# Reading mutations in a minibinder against a DUF1643 protein

Target, a DUF1643 domain-containing protein from Burkholderiaceae: MKRLIETTLDGEAGCVLSDCEQYRYRLWREWDRSRPALGFIMLNPSTADHQVNDPTITRCLQRALAGGKFGGLQVVNLFPLRSTDPDGLLTHPAPLGERPDRNEGAIMDALDRCSMAICAWGAHKAAPARAAEVMRIVRMCGRANLLYHLGLNKDGSPKHPLYIAASTHPAPFTGQHL

Starting minibinder, 77 residues: MRYRPLTEEELRAARVLNDIMENGDLSSDAAVSVLEQVLRYFKREKPGLYKHIVRAGKALPDPETRRRFEEVLRRVE

In silico complex, binder last:
Amino acid sequence: MKRLIETTLDGEAGCVLSDCEQYRYRLWREWDRSRPALGFIMLNPSTADHQVNDPTITRCLQRALAGGKFGGLQVVNLFPLRSTDPDGLLTHPAPLGERPDRNEGAIMDALDRCSMAICAWGAHKAAPARAAEVMRIVRMCGRANLLYHLGLNKDGSPKHPLYIAASTHPAPFTGQHL
Amino acid sequence: MRYRPLTEEELRAARVLNDIMENGDLSSDAAVSVLEQVLRYFKREKPGLYKHIVRAGKALPDPETRRRFEEVLRRVE
Repeated sequence: MKRLIETTLDGEAGCVLSDCEQYRYRLWREWDRSRPALGFIMLNPSTADHQVNDPTITRCLQRALAGGKFGGLQVVNLFPLRSTDPDGLLTHPAPLGERPDRNEGAIMDALDRCSMAICAWGAHKAAPARAAEVMRIVRMCGRANLLYHLGLNKDGSPKHPLYIAASTHPAPFTGQHL
Repeated sequence: MRYRPLTEEELRAARVLNDIMENGDLSSDAAVSVLEQVLRYFKREKPGLYKHIVRAGKALPDPETRRRFEEVLRRVE
């Protein structure tokens, strides 16, 4: 596994990748260590790493910066498999990697840095069963009170952040339908 | 090996831990024995989660439940 970090005087940008780089377990941006981070739990990573944002990470970062409440961003996913097409989650032989506990541990490591985490994995067919498993993990580790959403789809799944008006206020996410 | 993150055994274990975290009841010897088995499983099979379960148990609000949880942790060490 690779922990990739770019450090500046003002903060830190990093990610945790598998050695083969097919999996991203965690991505963060930090600009004020005296304040907690805003977290996002999404479906799966795309192209961003410790040096480069993609459009989704840029939107998450903009929300974390707005209003001055947070000193960082923590991004984790239901699946660590990097893919720009989420249908790849359905066909890949190991969408959770060889050590699935690494993704689960990375989620909880990220949540330790957060005062709020936005569930935002969307309505993709791959999400429901895995979301239920992740919610059980978060609950058994005593952190379910940190979970919020920016709106729910008809099936109860939390909306992806790219589809959300900036004025939307986070609401507690219980995952009762999971 | 194709991954499923929680087997049926793990799902039962997760429900035990969730009940302890939410309701805080370790008053029976049976509950203590089940907790010990669950902690040994996660320590062995999912060490990245085990550290978070340990932290959560040490932060339990009810002092007697927290004390019993810590007693079981000492047995698992």

The target site is mostly helical. It combines nonpolar residues (Met108, Ile137, Met140, Cys141) with acidic ones (Glu104, Asp109, Asp112, Glu133) and basic ones (Arg136, Arg139), while a loop supplies Leu96, Pro100 and Asp101.

All structures and outcomes here are computed rather than measured, with each effect judged by scoring a predicted interface. Each mutant is compared with the parent sequence, meaning the best design so far.

## 1. Lys46Glu/His52Tyr

What follows from reversing a loop charge and placing tyrosine in binder helix 3?

Result: The pair is predicted to be very harmful. In the parent, Lys46 forms a salt bridge with target Glu104, while His52 rests against target Met108 and Cys141 and hydrogen-bonds to Asp109. The mutant cannot be placed reliably, so charge repulsion at position 46 and a poor fit at 52 are only inferences.

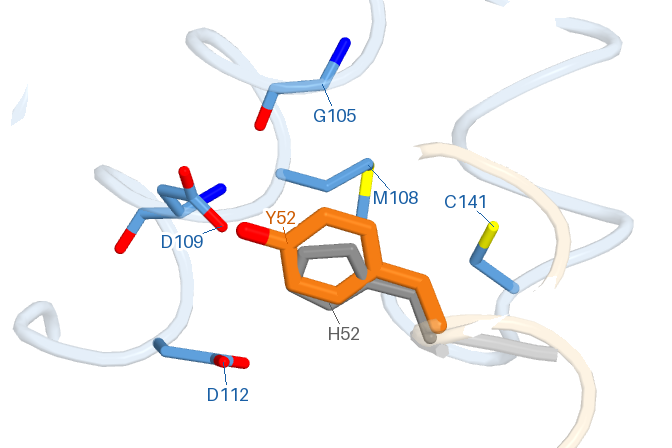
His52Tyr overlaid on the parent pose, with the old side chain gray, the new one orange, and target residues including Met108 and Asp109 blue. Here and below, any dashes link polar atoms that lie close in one sampled model; a bond that most other predictions lack is treated as absent in the text.

## 2. Leu49Arg/Ala56Leu

How does helix 3 respond to an added charge and a larger nonpolar residue?

Result: This mutant is expected to be a much weaker binder, and its position on the target is uncertain. Binder Leu49 originally lies against target Glu104 and Ile137, and binder Ala56 against Cys141. Arginine may suit Ile137 poorly, or leucine may crowd Cys141.

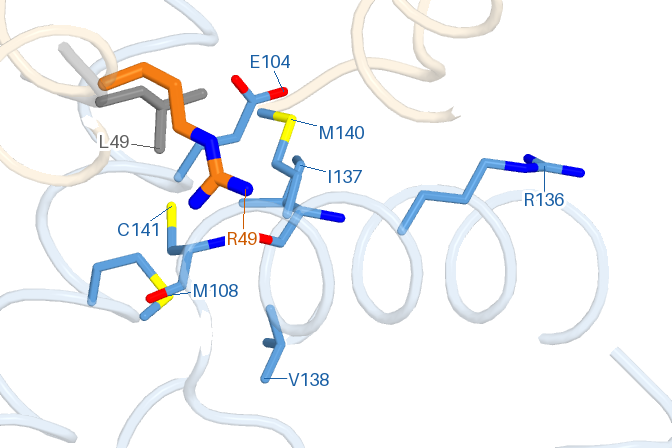
Leu49Arg superimposed on the parent pose, with target Glu104, Met108 and Ile137.

## 3. Met21Phe/Phe42Leu

What if helix 1 gains an aromatic ring while helix 2 loses one?

Result: The exchange is predicted to be harmless, though it is not kept. Binder Met21 only grazes the target, whereas Phe21 meets Met140, Cys141 and Gly142. Leu42 preserves the contact with target Met140. Elsewhere some contacts form and others vanish, so gains and losses may cancel.

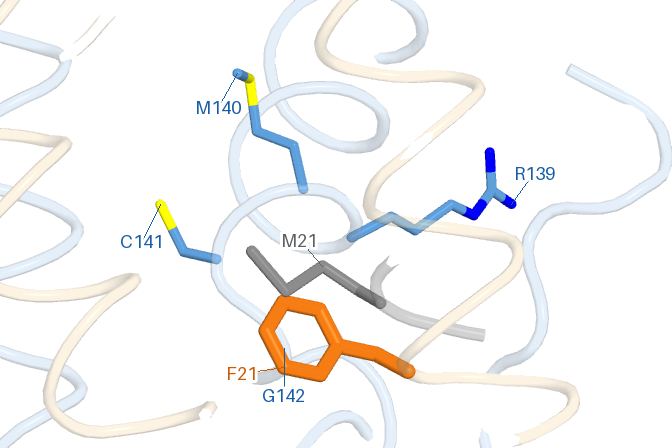
Met21Phe beside target Met140, Cys141 and Gly142.

## 4. Asn18His/Ala56Gln

What do larger polar side chains do in helices 1 and 3?

Result: The modelled interaction gets far weaker, leaving no dependable pose. In the parent, Asn18 touches target Arg139 and Ala56 touches target Cys141. Glutamine may be too long for the space alanine occupies, although histidine could also be responsible.

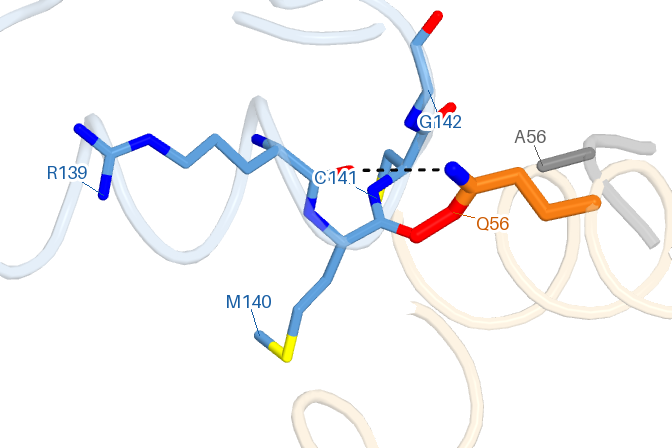
Ala56Gln with target Met140, Cys141 and Gly142.

## 5. Tyr3Pro/Ala56Pro

How do prolines fare in the opening loop and helix 3?

Result: By the score, this mutant is far inferior, and no trustworthy complex emerges. It loses the Tyr3 ring that lies on target Leu96 and Pro100. Proline also lacks a backbone amide hydrogen, so at position 56 it could distort the helix facing target Cys141.

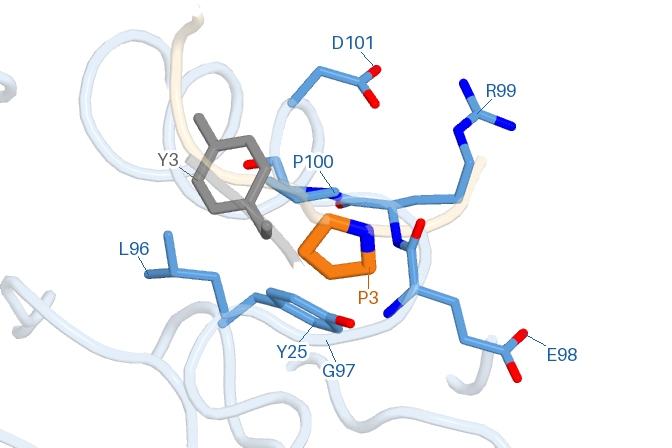
Tyr3Pro overlaid on the parent pose, with target Leu96 and Pro100.

## 6. Ala13Asn/Gly48Ser

Does it matter if small residues in helices 1 and 3 become polar?

Result: The mutant is predicted to bind more tightly and becomes the parent sequence. Binder Gly48 hardly reaches target Gly105, but Ser48 hydrogen-bonds to target Asp101, and a hydroxyl is a natural partner for a carboxylate. Position 13 makes no lasting contact before or after, so serine is the likelier contributor, though it is not tested alone.

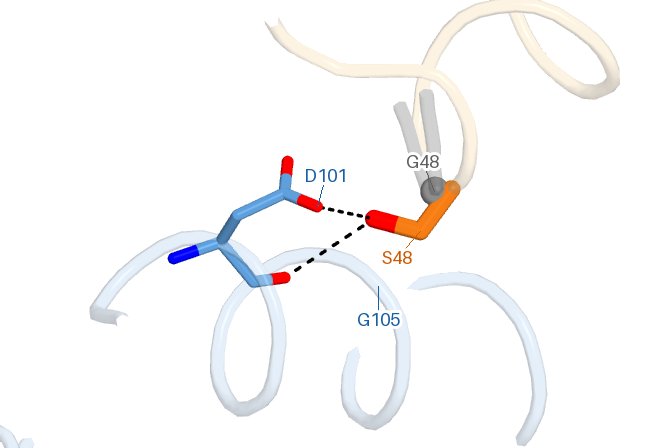
Gly48Ser with target Asp101 and Gly105.

## 7. His52Leu/Arg55Tyr

What happens when helix 3 becomes more hydrophobic?

Result: Predicted binding is much weaker, with no reliable placement of the binder. Leucine cannot reproduce the hydrogen bond from binder His52 to target Asp109, and tyrosine cannot replace the salt bridge from binder Arg55 to target Asp112. These acids probably need polar or positive partners.

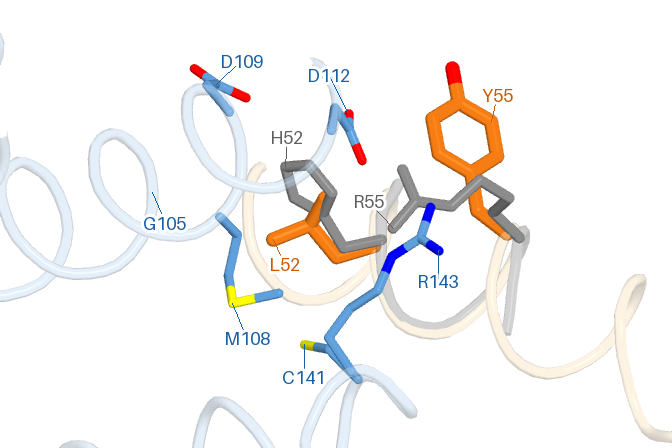
His52Leu/Arg55Tyr superimposed on the parent pose, with target Met108, Asp109 and Asp112.

## 8. Arg4Gln/Glu22Ala

What is the effect of removing a charge from both the opening loop and helix 1?

Result: The modelled interaction is essentially unchanged, and the parent stays. Neither residue at binder position 4 engages the target steadily. Glu22 only brushes target Arg139 and Ala22 has no persistent contact, so there seems little to lose in this parent.

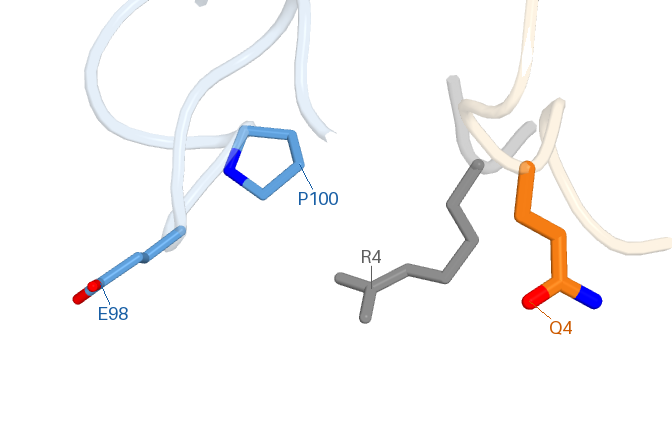
Arg4Gln with target Glu98 and Pro100.

## 9. Asn18Val/Lys46Phe

How do nonpolar replacements fare in helix 1 and the loop before helix 3?

Result: Together they are predicted to be helpful, and both carry forward. Binder Val18 stays against target Arg139 and Met140, giving up asparagine's hydrogen bond to the Met140 backbone. Phe46 stays against target Asp101 without lysine's salt bridge to Glu104. Meanwhile, binder Glu22 gains a salt bridge with Arg139. Nonpolar packing and this new pairing may outweigh the lost polar bonds.

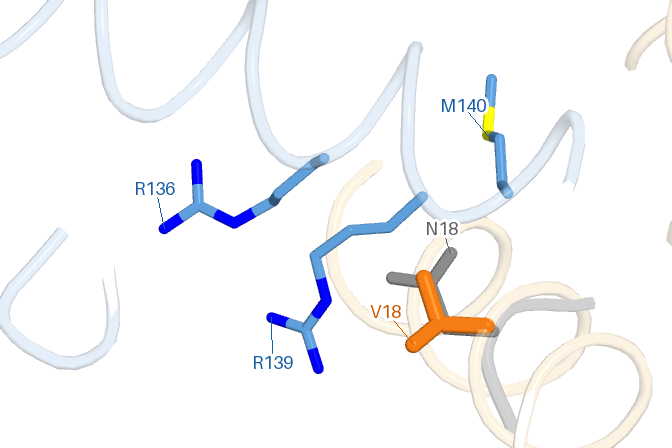
Asn18Val beside target Arg136, Arg139 and Met140.

## 10. Ala14Leu/Asp19Ser

What comes of enlarging one helix 1 residue and neutralizing another?

Result: A stronger binder is expected, and this mutant becomes the parent sequence. Where binder Ala14 scarcely reaches target Met140, Leu14 nestles against both Met140 and Arg136. Binder Phe46 also picks up target Pro100. Position 19 has no consistent contact in either form, which suggests, without proving, that fuller packing by leucine drives the gain.

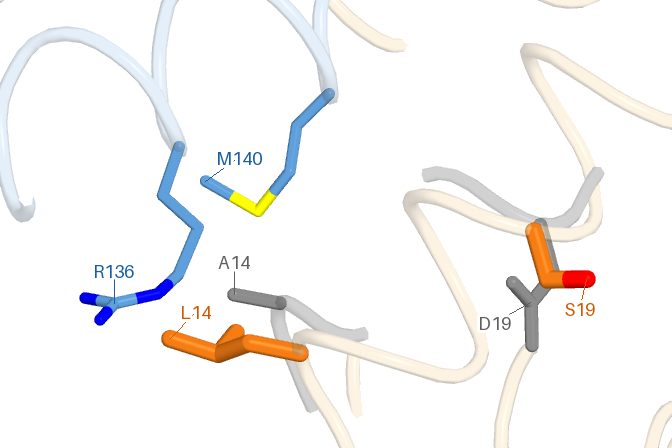
Ala14Leu/Asp19Ser with target Arg136 and Met140.

## 11. Ser48Tyr/Ala56Tyr

What does a pair of tyrosines do in helix 3?

Result: The mutant is far inferior by the score. Binder Tyr48 keeps a backbone hydrogen bond to target Asp101 and adds a bond to Arg102, but serine's side-chain bond to Asp101 is gone. Tyr56 extends beyond target Cys141 to Gly142. These contacts do not readily explain so large a drop, though bulk at position 56 is a suspect.

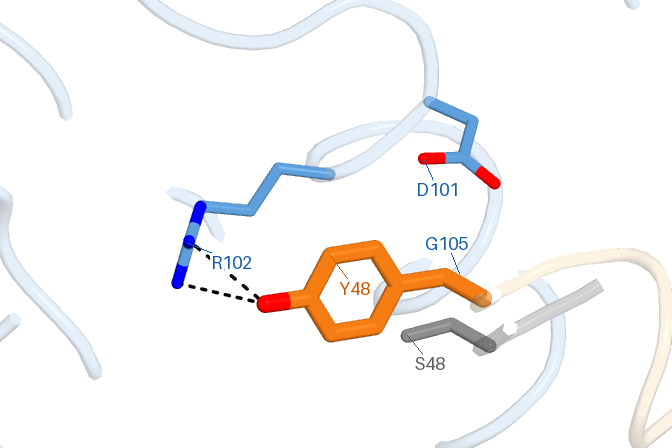
Ser48Tyr with target Asp101, Arg102 and Gly105.

## 12. Glu22Gln/His52Tyr

How does Tyr52 behave alongside an acid-to-amide mutation in helix 1?

Result: This combination is predicted to bind much more weakly. The binder shifts, and Tyr52 hydrogen-bonds to target Asp112, losing histidine's contacts with Asp109 and Cys141. Gln22 lacks the salt bridge to target Arg139, and binder Leu14, Leu17 and Val18 each lose a contact, although others form. Either mutation could be unsettling the arrangement.

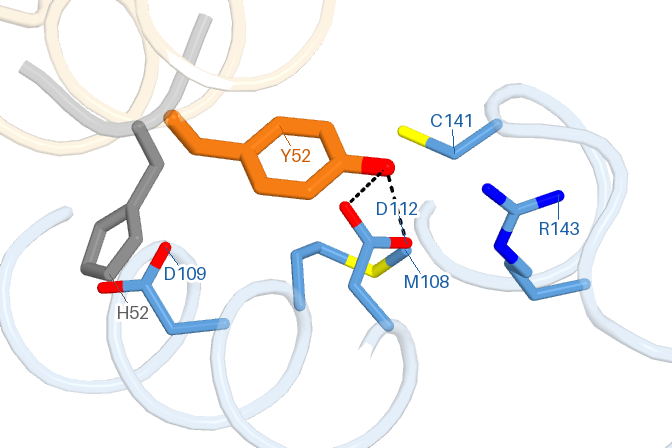
His52Tyr with the parent laid onto the new pose, showing target Met108, Asp109 and Asp112.

## 13. Tyr3Phe/Ala56Lys

What if the opening loop loses a hydroxyl and helix 3 gains a lysine?

Result: The modelled interaction weakens sharply, and no convincing pose is found. Phenylalanine retains a ring that could meet target Leu96 as Tyr3 does. Suspicion therefore falls more on the long, charged lysine replacing alanine beside target Cys141.

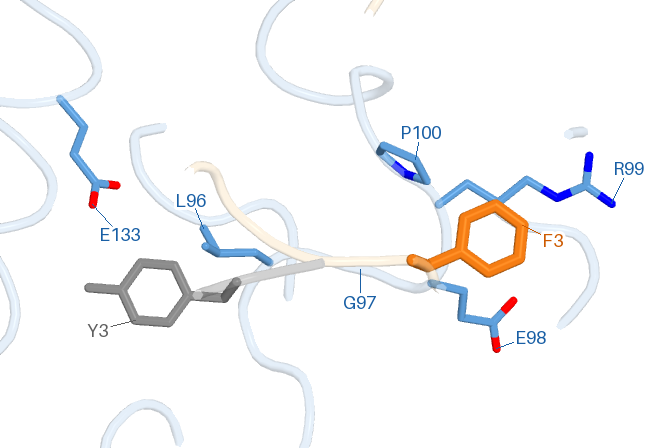
Tyr3Phe overlaid on the parent pose, with target Leu96 and Pro100.

## 14. Leu49Pro/His52Phe

How does helix 3 respond to proline and phenylalanine?

Result: These mutations are predicted to be severely harmful, and the binder's placement becomes uncertain. Proline may bend the helix and remove leucine's packing against target Glu104 and Ile137. Phenylalanine offers a ring but cannot make histidine's hydrogen bond to target Asp109.

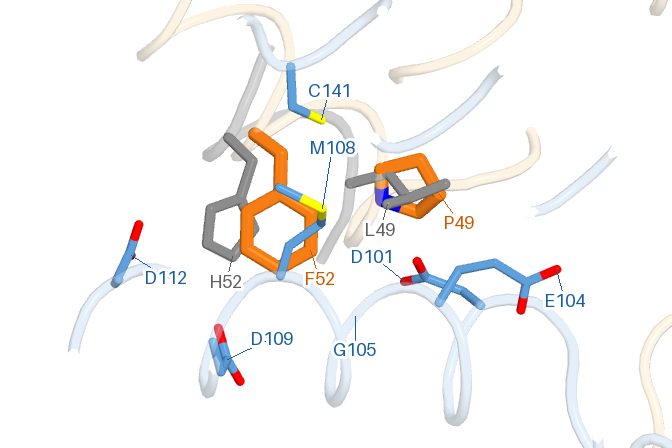
Leu49Pro/His52Phe superimposed on the parent pose, with target Glu104, Met108 and Asp109.

## 15. Leu6Tyr/Ala56Lys

What happens when Lys56 is paired with a new tyrosine in the opening loop?

Result: A far weaker binder is expected. Binder Leu6 only skims target Arg136, whereas Tyr6 hydrogen-bonds to Glu104 and touches Glu133. Lys56 reaches target Cys141 and Gly142, but the binder moves and its Phe42 leaves target Met140. Making room for lysine may cost more than the new contacts return.

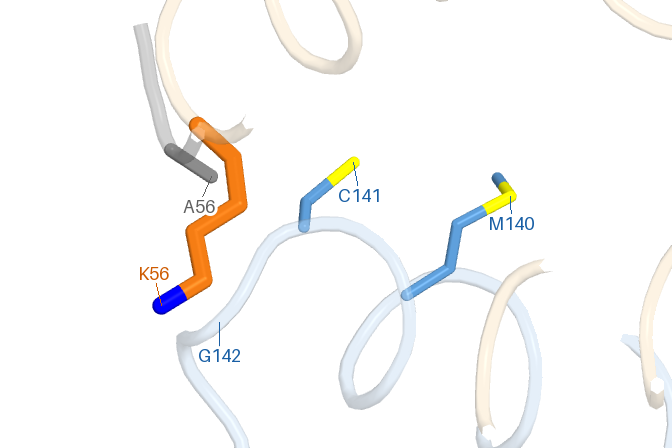
Ala56Lys beside target Met140, Cys141 and Gly142.

## 16. Leu11Glu/Ala56Val

What about an acid in helix 1 with a modest enlargement in helix 3?

Result: The score marks this mutant as greatly inferior. Glu11 loses leucine's faint contact with target Arg136, while Val56 still touches target Cys141. Some contacts appear elsewhere, but binder Met21 and Phe46 lose target Met140 and Pro100, respectively. Even valine may be too bulky here, and its branching suits helices poorly, though the contacts do not settle the cause.

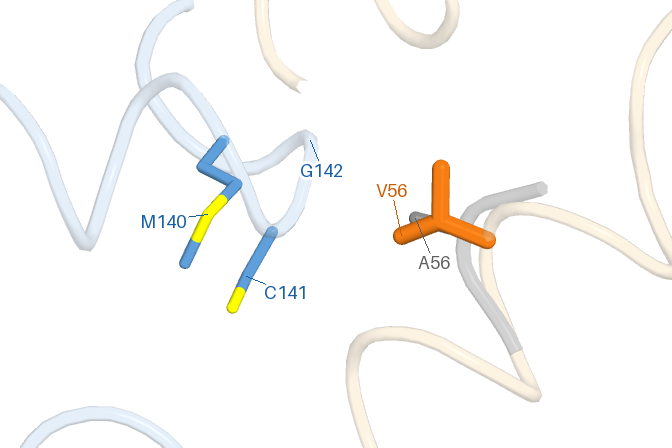
Ala56Val beside target Met140, Cys141 and Gly142.

## The resulting design

The best design is mutant 10, far superior to the start by the score. It carries Ala13Asn/Ala14Leu/Asn18Val/Asp19Ser/Lys46Phe/Gly48Ser.

Final sequence: MRYRPLTEEELRNLRVLVSIMENGDLSSDAAVSVLEQVLRYFKREFPSLYKHIVRAGKALPDPETRRRFEEVLRRVE

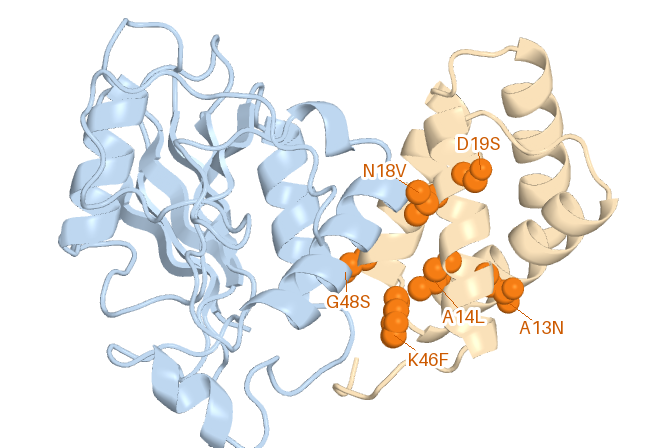
The final complex, with the target pale blue, the binder pale orange and side chains that differ from the start as orange spheres.

## What this target wants from a binder

Because the mutations come in pairs, preferences at single positions remain inferences. The predictions favor nonpolar side chains around target Met140, supplied by binder Leu14, Leu17, Val18, Met21 and Phe42, with Phe21 and Leu42 tolerated together. Binder Tyr3 and Phe46 cover the target's loop at Leu96 and Pro100, and binder Leu49 meets Glu104 and Ile137.

For the target's charged residues, the favored design offers complementary partners: binder Ser48 for Asp101, Lys51 and His52 for Asp109, Arg55 for Asp112, and Glu22 for Arg139.

Above all, the predictions favor keeping histidine at binder position 52 and a small alanine at 56, both against target Cys141. Every mutant replacing either is predicted to bind far more weakly, even when it makes new contacts. They also argue against proline in helix 3 and against stripping that helix of the polar groups that face the target's acids.